Interface edits in an antibody Fv against a clostridial cysteine-rich VLP domain-containing protein

The antibody Fv covered a largely helical surface of a cysteine-rich VLP domain-containing protein from Clostridia. Exposed leucines, a tyrosine and a lysine lay on the helices, while loops contributed a cysteine, neighboring aspartates and hydrophobic residues near both ends of the chain. All structures and binding outcomes described here were predicted by computer, and none was measured.

Target sequence: MLKITPKQRTKINALVRRACCNCYKGNCLLLDDGEETKCVQLISRYGIYCNYFLKAVLPAEKELYAEILKQNGVIG

Starting design: VH: QVQLQQWGAGLLKPSETLSLTCAVYGGSFRNYLWSWIRQPPGKGLEWIGEISSRGVAIYNPSLKSRVTMSVDTSKNQFSLKVSSVTAADTAVYFCARGHRSEGGFEVWGKGTTVTVSS VL: QSVLTQPPSASGTPGQRVSISCSGSSSNIGHSSVWWYQQLPGTAPKLLIFQNNKRPSGVPDRFSGSKSGTSASLAISGLRSEDEADYYCAALDLIGVAWVFGTGTKVTVL

Computed backbone of the complex, before any changes:
Amino acid sequence: MLKITPKQRTKINALVRRACCNCYKGNCLLLDDGEETKCVQLISRYGIYCNYFLKAVLPAEKELYAEILKQNGVIG
Amino acid sequence: QVQLQQWGAGLLKPSETLSLTCAVYGGSFRNYLWSWIRQPPGKGLEWIGEISSRGVAIYNPSLKSRVTMSVDTSKNQFSLKVSSVTAADTAVYFCARGHRSEGGFEVWGKGTTVTVSS
Amino acid sequence: QSVLTQPPSASGTPGQRVSISCSGSSSNIGHSSVWWYQQLPGTAPKLLIFQNNKRPSGVPDRFSGSKSGTSASLAISGLRSEDEADYYCAALDLIGVAWVFGTGTKVTVL
């Protein structure tokens, strides 16, 4: 799990709401199996928990993503 | 029990467009990620890309310029197009269902052999 | 294309334990879950291990997975002739944002 700072969490939550095609009124349409399911990334405090967000949304924010990867020792 | 049935043209000439379709039976279409993976003869597996039921695709960067994936939710189908094929695109092509939250490839189609001739 | 490195072959006699290594980097195995696939000759791959060490329903407990650092391992205990197959590891690479597969290991039962 990639760890994030509180400042990064604020940016990530904004990004989920404006850019994740599965986010609808704070719920996740991908995980919804007949019951409304809150977006796991929006309720997370310390890391990137949603693999869809990690793959499909976050990499488009190149500077933020690179910052998170460097901070976690994925890149130098 | 989810089953994947795939089809498409198996013999192509260089520069043509490869087109394959995968249909999903016996399970939900909406709540999963759907992938295409290929395997050249005698070689290993290569992930091509994945797509959600909402039509958002992620492609292997090595193929991204030539690959398009699409979904038809009314038919529970997803499709692959690979443009400008060469002999390097000769492979068995598999469709697969991804794990709802993790990705990965839980359920596989039987494969479609695609040969690019001269 | 990034790949995960596996030995090209491994062998054992019935009843023996065989282990297959899978070597990657901090951008894939180091920060992503490892998945294992069995491919019997002439067939599609089948999920064998997911999330490093979990078995789907129907996979015998003689198959086990582990991960340490940037490497992973698949172990087959009580080797049987039906285990003769190709085995592939896979992980998401966080730099390329792509699934990467291992080079494959052919297991032969002697």

Residues were numbered sequentially along each chain, without an antibody numbering scheme. In the starting model, the heavy chain covered target Cys21, Tyr52 and the stretch from Leu30 to Asp33. The light chain reached target Leu2, Leu54, Pro59 and the C-terminal tail, and both chains met at target Lys55. Each mutant was built from and compared with the best design up to that point, called the template.

Heavy-chain Ser101Thr, in CDR-H3, was predicted to be neutral. Serine had only grazed target Leu31 and Asn51, whereas threonine, with its extra methyl group, rested against Leu31. This small addition of nonpolar surface apparently counted for little, and serine was retained.

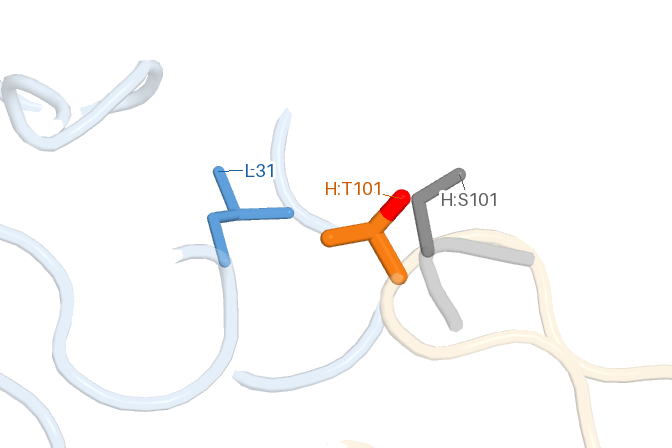
Heavy-chain Ser101Thr beside target Leu31, with the old side chain in gray, the new one in orange and the target in blue. Here and below, any dashes link polar atoms that lie close in one sampled model; some don't hold up in repeat predictions, and the text doesn't count them.

Heavy-chain Ile58Tyr, in CDR-H2, was predicted to destabilize the complex severely. Isoleucine had lain against target Lys55 and Ala56. The mutant could not be placed reliably on the target, so its contacts were unknown. A long, rigid aromatic side chain may not have fitted so close to the target helix.

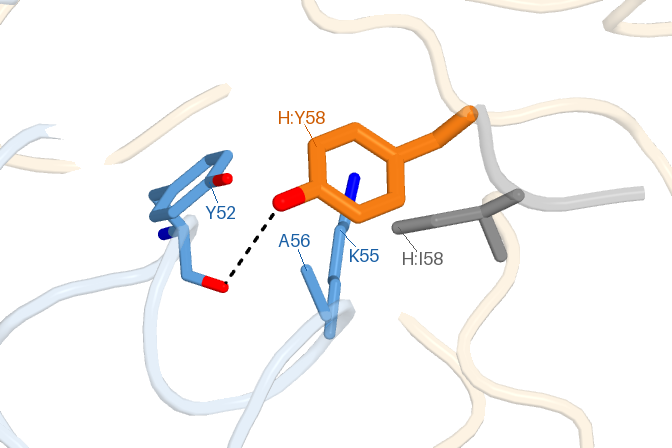
Heavy-chain Ile58Tyr with target Tyr52, Lys55 and Ala56.

Heavy-chain Val56Thr, also in CDR-H2, was favored by the calculation and entered the template. Valine had packed against target Cys21, while threonine made only glancing contact with Cys21 and Tyr52. These contacts did not explain the gain. Threonine keeps the branched shape of valine but exchanges a methyl for a hydroxyl, which might have suited a partly exposed position.

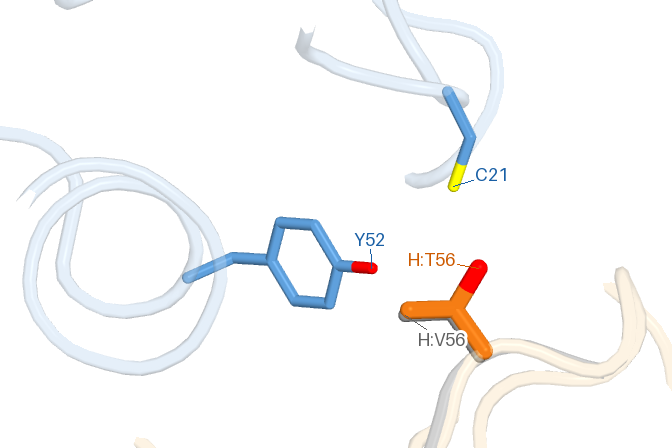
Heavy-chain Val56Thr near target Cys21 and Tyr52.

For heavy-chain Arg100Leu, in CDR-H3, the predicted effect was negative. Arginine had formed a salt bridge with target Asp33, and had both packed against target Leu31 and hydrogen-bonded to its backbone. Leucine made nonpolar contact with target Leu30, Leu31 and Tyr52, but its side chain could supply neither polar interaction. The added packing, and new hydrogen bonds from heavy-chain Asn31 and Arg54, seemed insufficient to replace a positive charge beside the acidic loop.

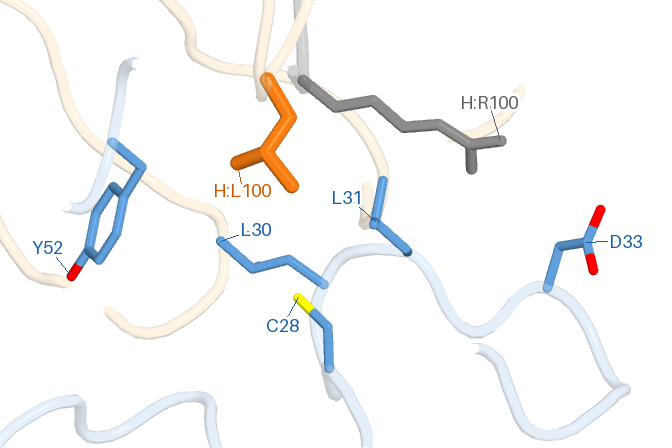
Heavy-chain Arg100Leu among target Leu30, Leu31, Asp33 and Tyr52.

The mutant combining heavy-chain Ser52Asp/Arg100Leu with light-chain Leu92His was strongly disfavored. In CDR-H2, serine had skimmed target Cys21 and Tyr52, and the aspartate instead sat against target Leu30, a poor partner for a charge. Heavy-chain Leu100 also met Leu30 and again lacked the salt bridge, while heavy-chain Asn31 lost its hydrogen bonds to the backbone of target Leu30 and Asp32. The histidine in CDR-L3 preserved the contact with target Lys55. Arg100Leu probably contributed, given its result alone, but the shares of the other edits were unresolved.

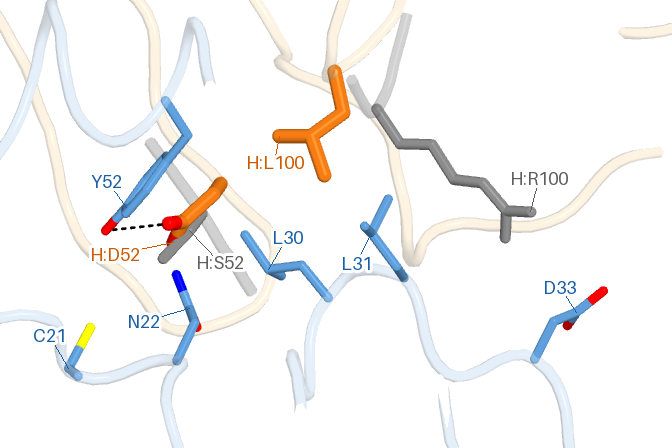
Heavy-chain Ser52Asp/Arg100Leu with target Cys21, Leu30, Leu31, Asp33 and Tyr52.

Heavy-chain Arg30Leu/Thr56Phe together with light-chain His31Ser was predicted to be highly deleterious. The arginine in CDR-H1 had hydrogen-bonded to the backbone of target Leu29 and Asp32, whereas leucine only brushed Leu29 and Leu30. The histidine in CDR-L1 had packed against target Leu2 and Val74 and bonded to the backbone of Asn72, and the shorter serine scarcely reached Val74. Phenylalanine did pack against target Cys21. Loss of backbone hydrogen bonds from both chains was a plausible cause, although no single edit could be blamed.

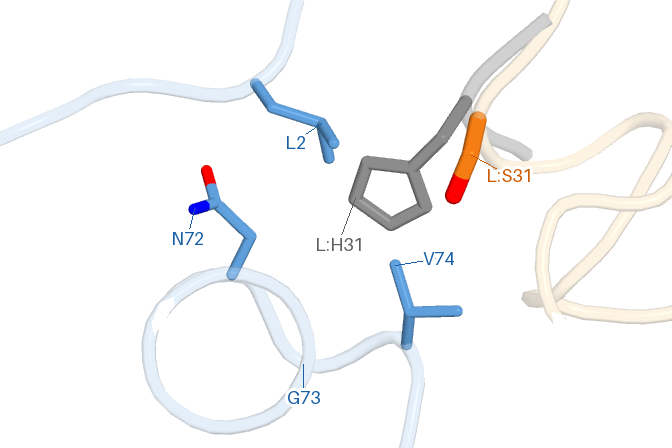
Light-chain His31Ser with target Leu2, Asn72, Gly73 and Val74.

Light-chain Trp99Glu, in CDR-L3, left predicted stability essentially unchanged and was not carried forward. Tryptophan had made marginal contact with target Lys55, and glutamate formed a salt bridge to it. That lysine had been paired with heavy-chain Glu50 from the start, so another carboxylate may have gained no more than it cost to remove from water.

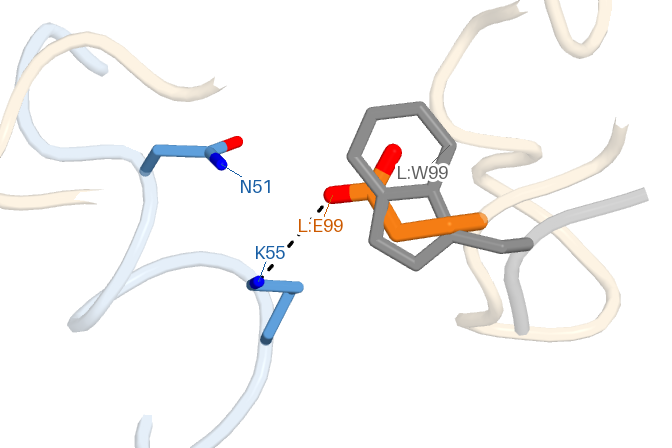
Light-chain Trp99Glu near target Asn51 and Lys55.

Heavy-chain Tyr32Leu, in CDR-H1, had a large negative predicted effect. Neither side chain did more than graze target Leu30, but the neighbors changed. Heavy-chain Arg30 lost its hydrogen bond to the backbone of target Asp32. At target Leu30, heavy-chain Asn31 exchanged a hydrogen bond for packing, and heavy-chain Leu33 lost its packing. The aromatic ring therefore seemed to act indirectly, by supporting the shape of the loop.

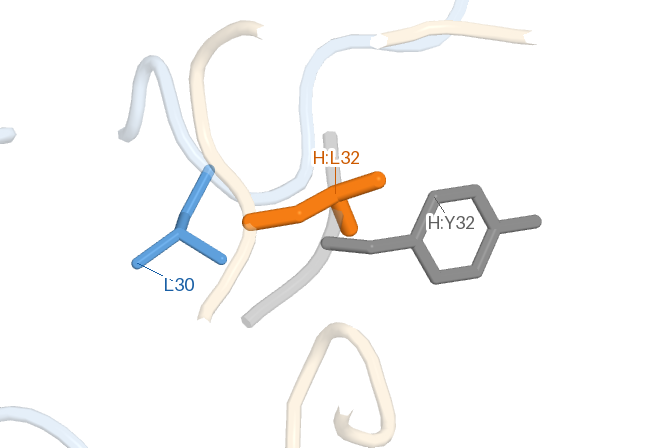
Heavy-chain Tyr32Leu beside target Leu30.

At the adjacent position, heavy-chain Leu33Phe was predicted to destabilize the complex greatly. Both residues packed against target Leu30 and Tyr52. With phenylalanine, however, heavy-chain Arg30 and Asn31 lost hydrogen bonds to the target backbone, while CDR-H2 gained bonds to target Asn22 and Tyr52. The ring may have been too bulky for a space that leucine already filled.

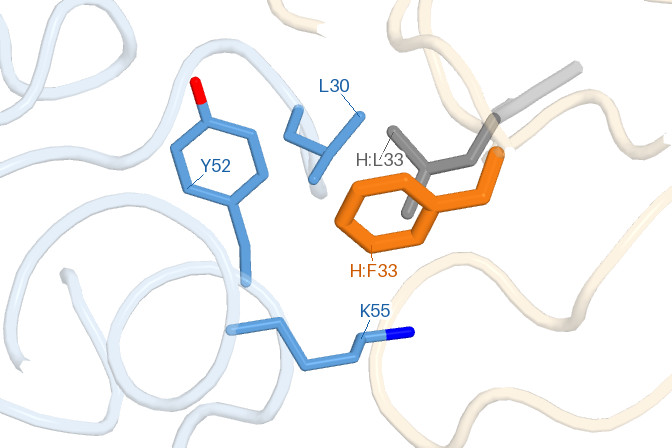
Heavy-chain Leu33Phe with target Leu30, Tyr52 and Lys55.

Heavy-chain Ser101Leu was predicted to stabilize the complex, and this mutant became the template. Where serine had hardly engaged the target, leucine packed against target Leu31 and Val40, and its backbone hydrogen-bonded to that of target Tyr52. Light-chain Leu94 also gained contact with target Leu69. Threonine had reached only Leu31, which suggested that a longer nonpolar side chain was needed to make use of this hydrophobic patch.

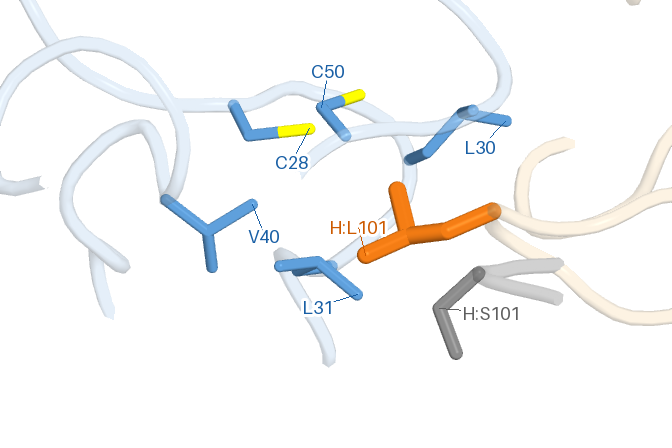
Heavy-chain Ser101Leu among target Cys28, Leu30, Leu31, Val40 and Cys50.

Heavy-chain Leu33Phe, repeated on the new template, was again strongly disfavored. Contact with target Leu30 and Tyr52 persisted, and heavy-chain Thr56 gained packing and a hydrogen bond with Tyr52. This time the losses were the packing of heavy-chain Arg54 against target Cys21 and of light-chain Leu94 against target Leu69. Because the lost contacts differed between templates, poor accommodation of the ring was a likelier explanation than any particular broken bond.

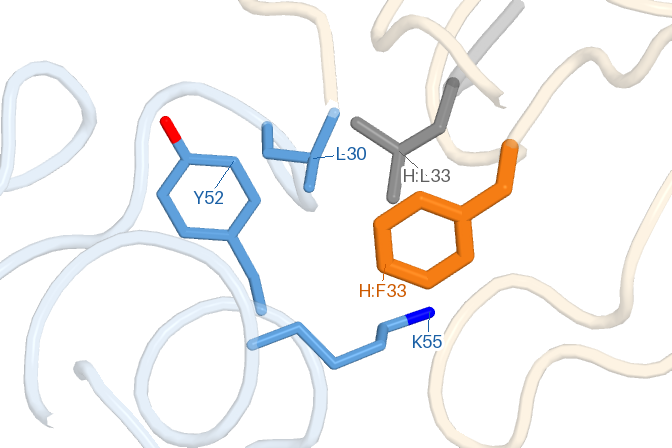
Heavy-chain Leu33Phe in the Leu101-containing template, with target Leu30, Tyr52 and Lys55.

For light-chain Gly30Arg, in CDR-L1, the predicted effect was negligible, and the template stayed as it was. Neither residue contacted the target consistently. Nearby, light-chain His31 gained a backbone hydrogen bond with target Met1, while light-chain Ser26 and His31 lost contacts with target Val74. These and other small shifts appeared to cancel.

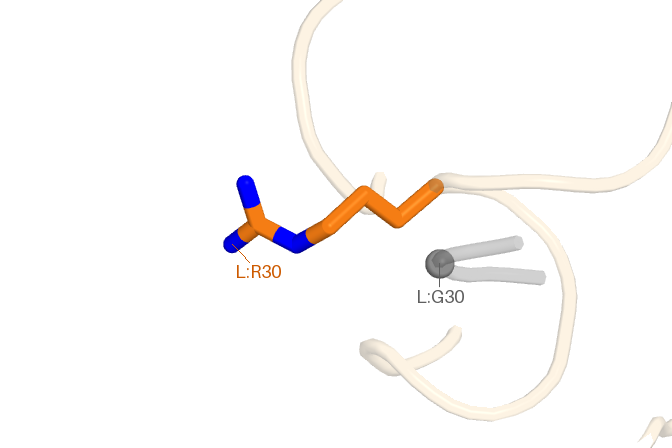
Light-chain Gly30Arg, with no target residue close enough to be drawn.

Heavy-chain Arg30Gly/Gly103Tyr combined with light-chain Val97Lys was predicted to be severely deleterious. No dependable binding geometry emerged, so only the former contacts could be interpreted. The arginine had bonded to the backbone of target Asp32, the CDR-H3 glycine had lain just within reach of target Lys55, and the CDR-L3 valine had packed against Lys55 and Pro59. A lost hydrogen bond, crowding by tyrosine and repulsion between lysines were all possible causes that could not be separated.

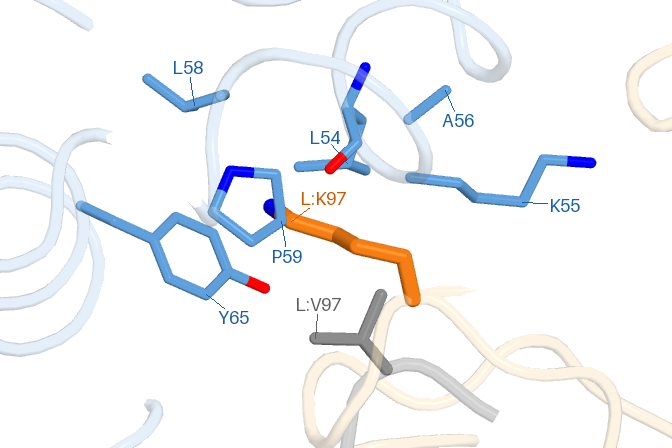
Light-chain Val97Lys, with the mutant laid onto the template's pose, near target Leu54, Lys55, Pro59 and Tyr65.

Heavy-chain Ser52Val/Arg54Ser combined with light-chain Gly30Arg was predicted to be beneficial, and all three edits entered the template. Valine packed against target Tyr52, which the original serine had only skimmed, and heavy-chain Ile58 now met the same tyrosine. Heavy-chain Arg54 had lain against target Cys21 and Leu29, whereas its replacement kept only a faint contact with Cys21. The light-chain arginine still had no consistent partner. Its neutral result alone pointed toward the heavy-chain pair, perhaps through better nonpolar coverage of target Tyr52, but neither member was tested separately.

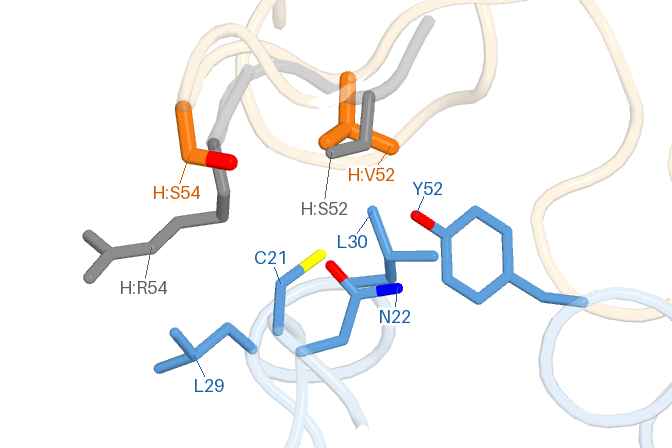
Heavy-chain Ser52Val/Arg54Ser with target Cys21, Asn22, Leu29, Leu30 and Tyr52.

Heavy-chain Arg30Lys/Leu33Val together with light-chain His31Trp was disfavored by the calculation. Lysine kept the charge of arginine but not its hydrogen bonds to the backbone of target Leu29 and Asp32. The shorter valine largely gave up the packing of leucine against target Tyr52. Tryptophan spread over target Met1, Leu2, Asn72 and Val74, but lacked the hydrogen bonds that histidine had made to the Met1 and Asn72 backbones. Each edit thus removed an interaction, and any of them could have contributed.

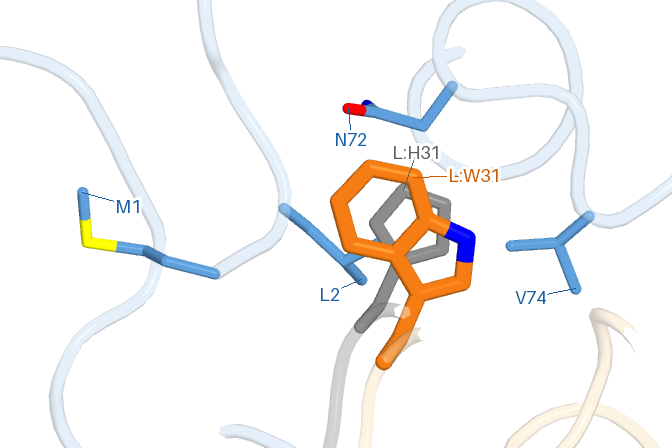
Light-chain His31Trp with target Met1, Leu2, Asn72 and Val74.

Heavy-chain Tyr32Phe was predicted to be neutral and was not adopted. Like tyrosine, phenylalanine made only slight contact with target Leu30. Set beside the large penalty for leucine, this result suggested that CDR-H1 needed the aromatic ring here but could do without the hydroxyl.

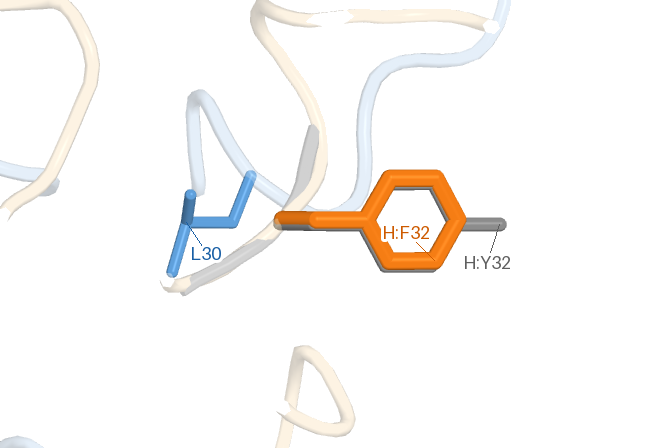
Heavy-chain Tyr32Phe beside target Leu30.

The best design overall carried heavy-chain Ser52Val/Arg54Ser/Val56Thr/Ser101Leu and light-chain Gly30Arg. Its predicted binding was far better than that of the starting design, and its interface was modelled with confidence.

Final design: VH: QVQLQQWGAGLLKPSETLSLTCAVYGGSFRNYLWSWIRQPPGKGLEWIGEIVSSGTAIYNPSLKSRVTMSVDTSKNQFSLKVSSVTAADTAVYFCARGHRLEGGFEVWGKGTTVTVSS VL: QSVLTQPPSASGTPGQRVSISCSGSSSNIRHSSVWWYQQLPGTAPKLLIFQNNKRPSGVPDRFSGSKSGTSASLAISGLRSEDEADYYCAALDLIGVAWVFGTGTKVTVL

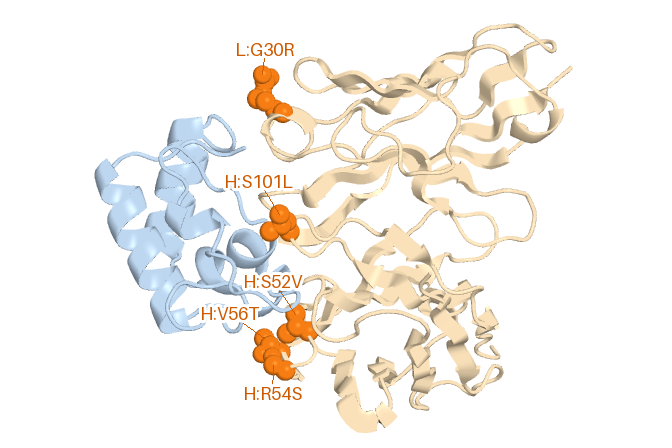
The whole final complex, with the target in pale blue, the binder in pale orange and the side chains that differ from the start as orange spheres.

Taken together, the predictions favored medium-sized aliphatic side chains against the target's hydrophobic helical surface. Heavy-chain Leu101 covered target Leu31 and Val40, and heavy-chain Leu33, Val52 and Ile58 gathered around target Tyr52. Near target Cys21, threonine was preferred to valine at heavy-chain position 56. Heavy-chain Glu50 paired with target Lys55, and light-chain Leu92, Leu94, Ile95 and Val97 extended the nonpolar contact from that lysine's helix to the target's termini, although none of these was edited alone.

The predictions also favored keeping the polar anchors: heavy-chain Arg100 for target Asp33 and, on less direct evidence, heavy-chain Arg30 and Asn31 and light-chain His31 for the target backbone. An aromatic residue was preferred at heavy-chain position 32 despite its minimal contact. The changes to avoid were aromatic bulk at heavy-chain positions 33 and 58, loss of the ring at heavy-chain position 32, and exchange of a salt bridge or backbone hydrogen bonds for extra nonpolar contact.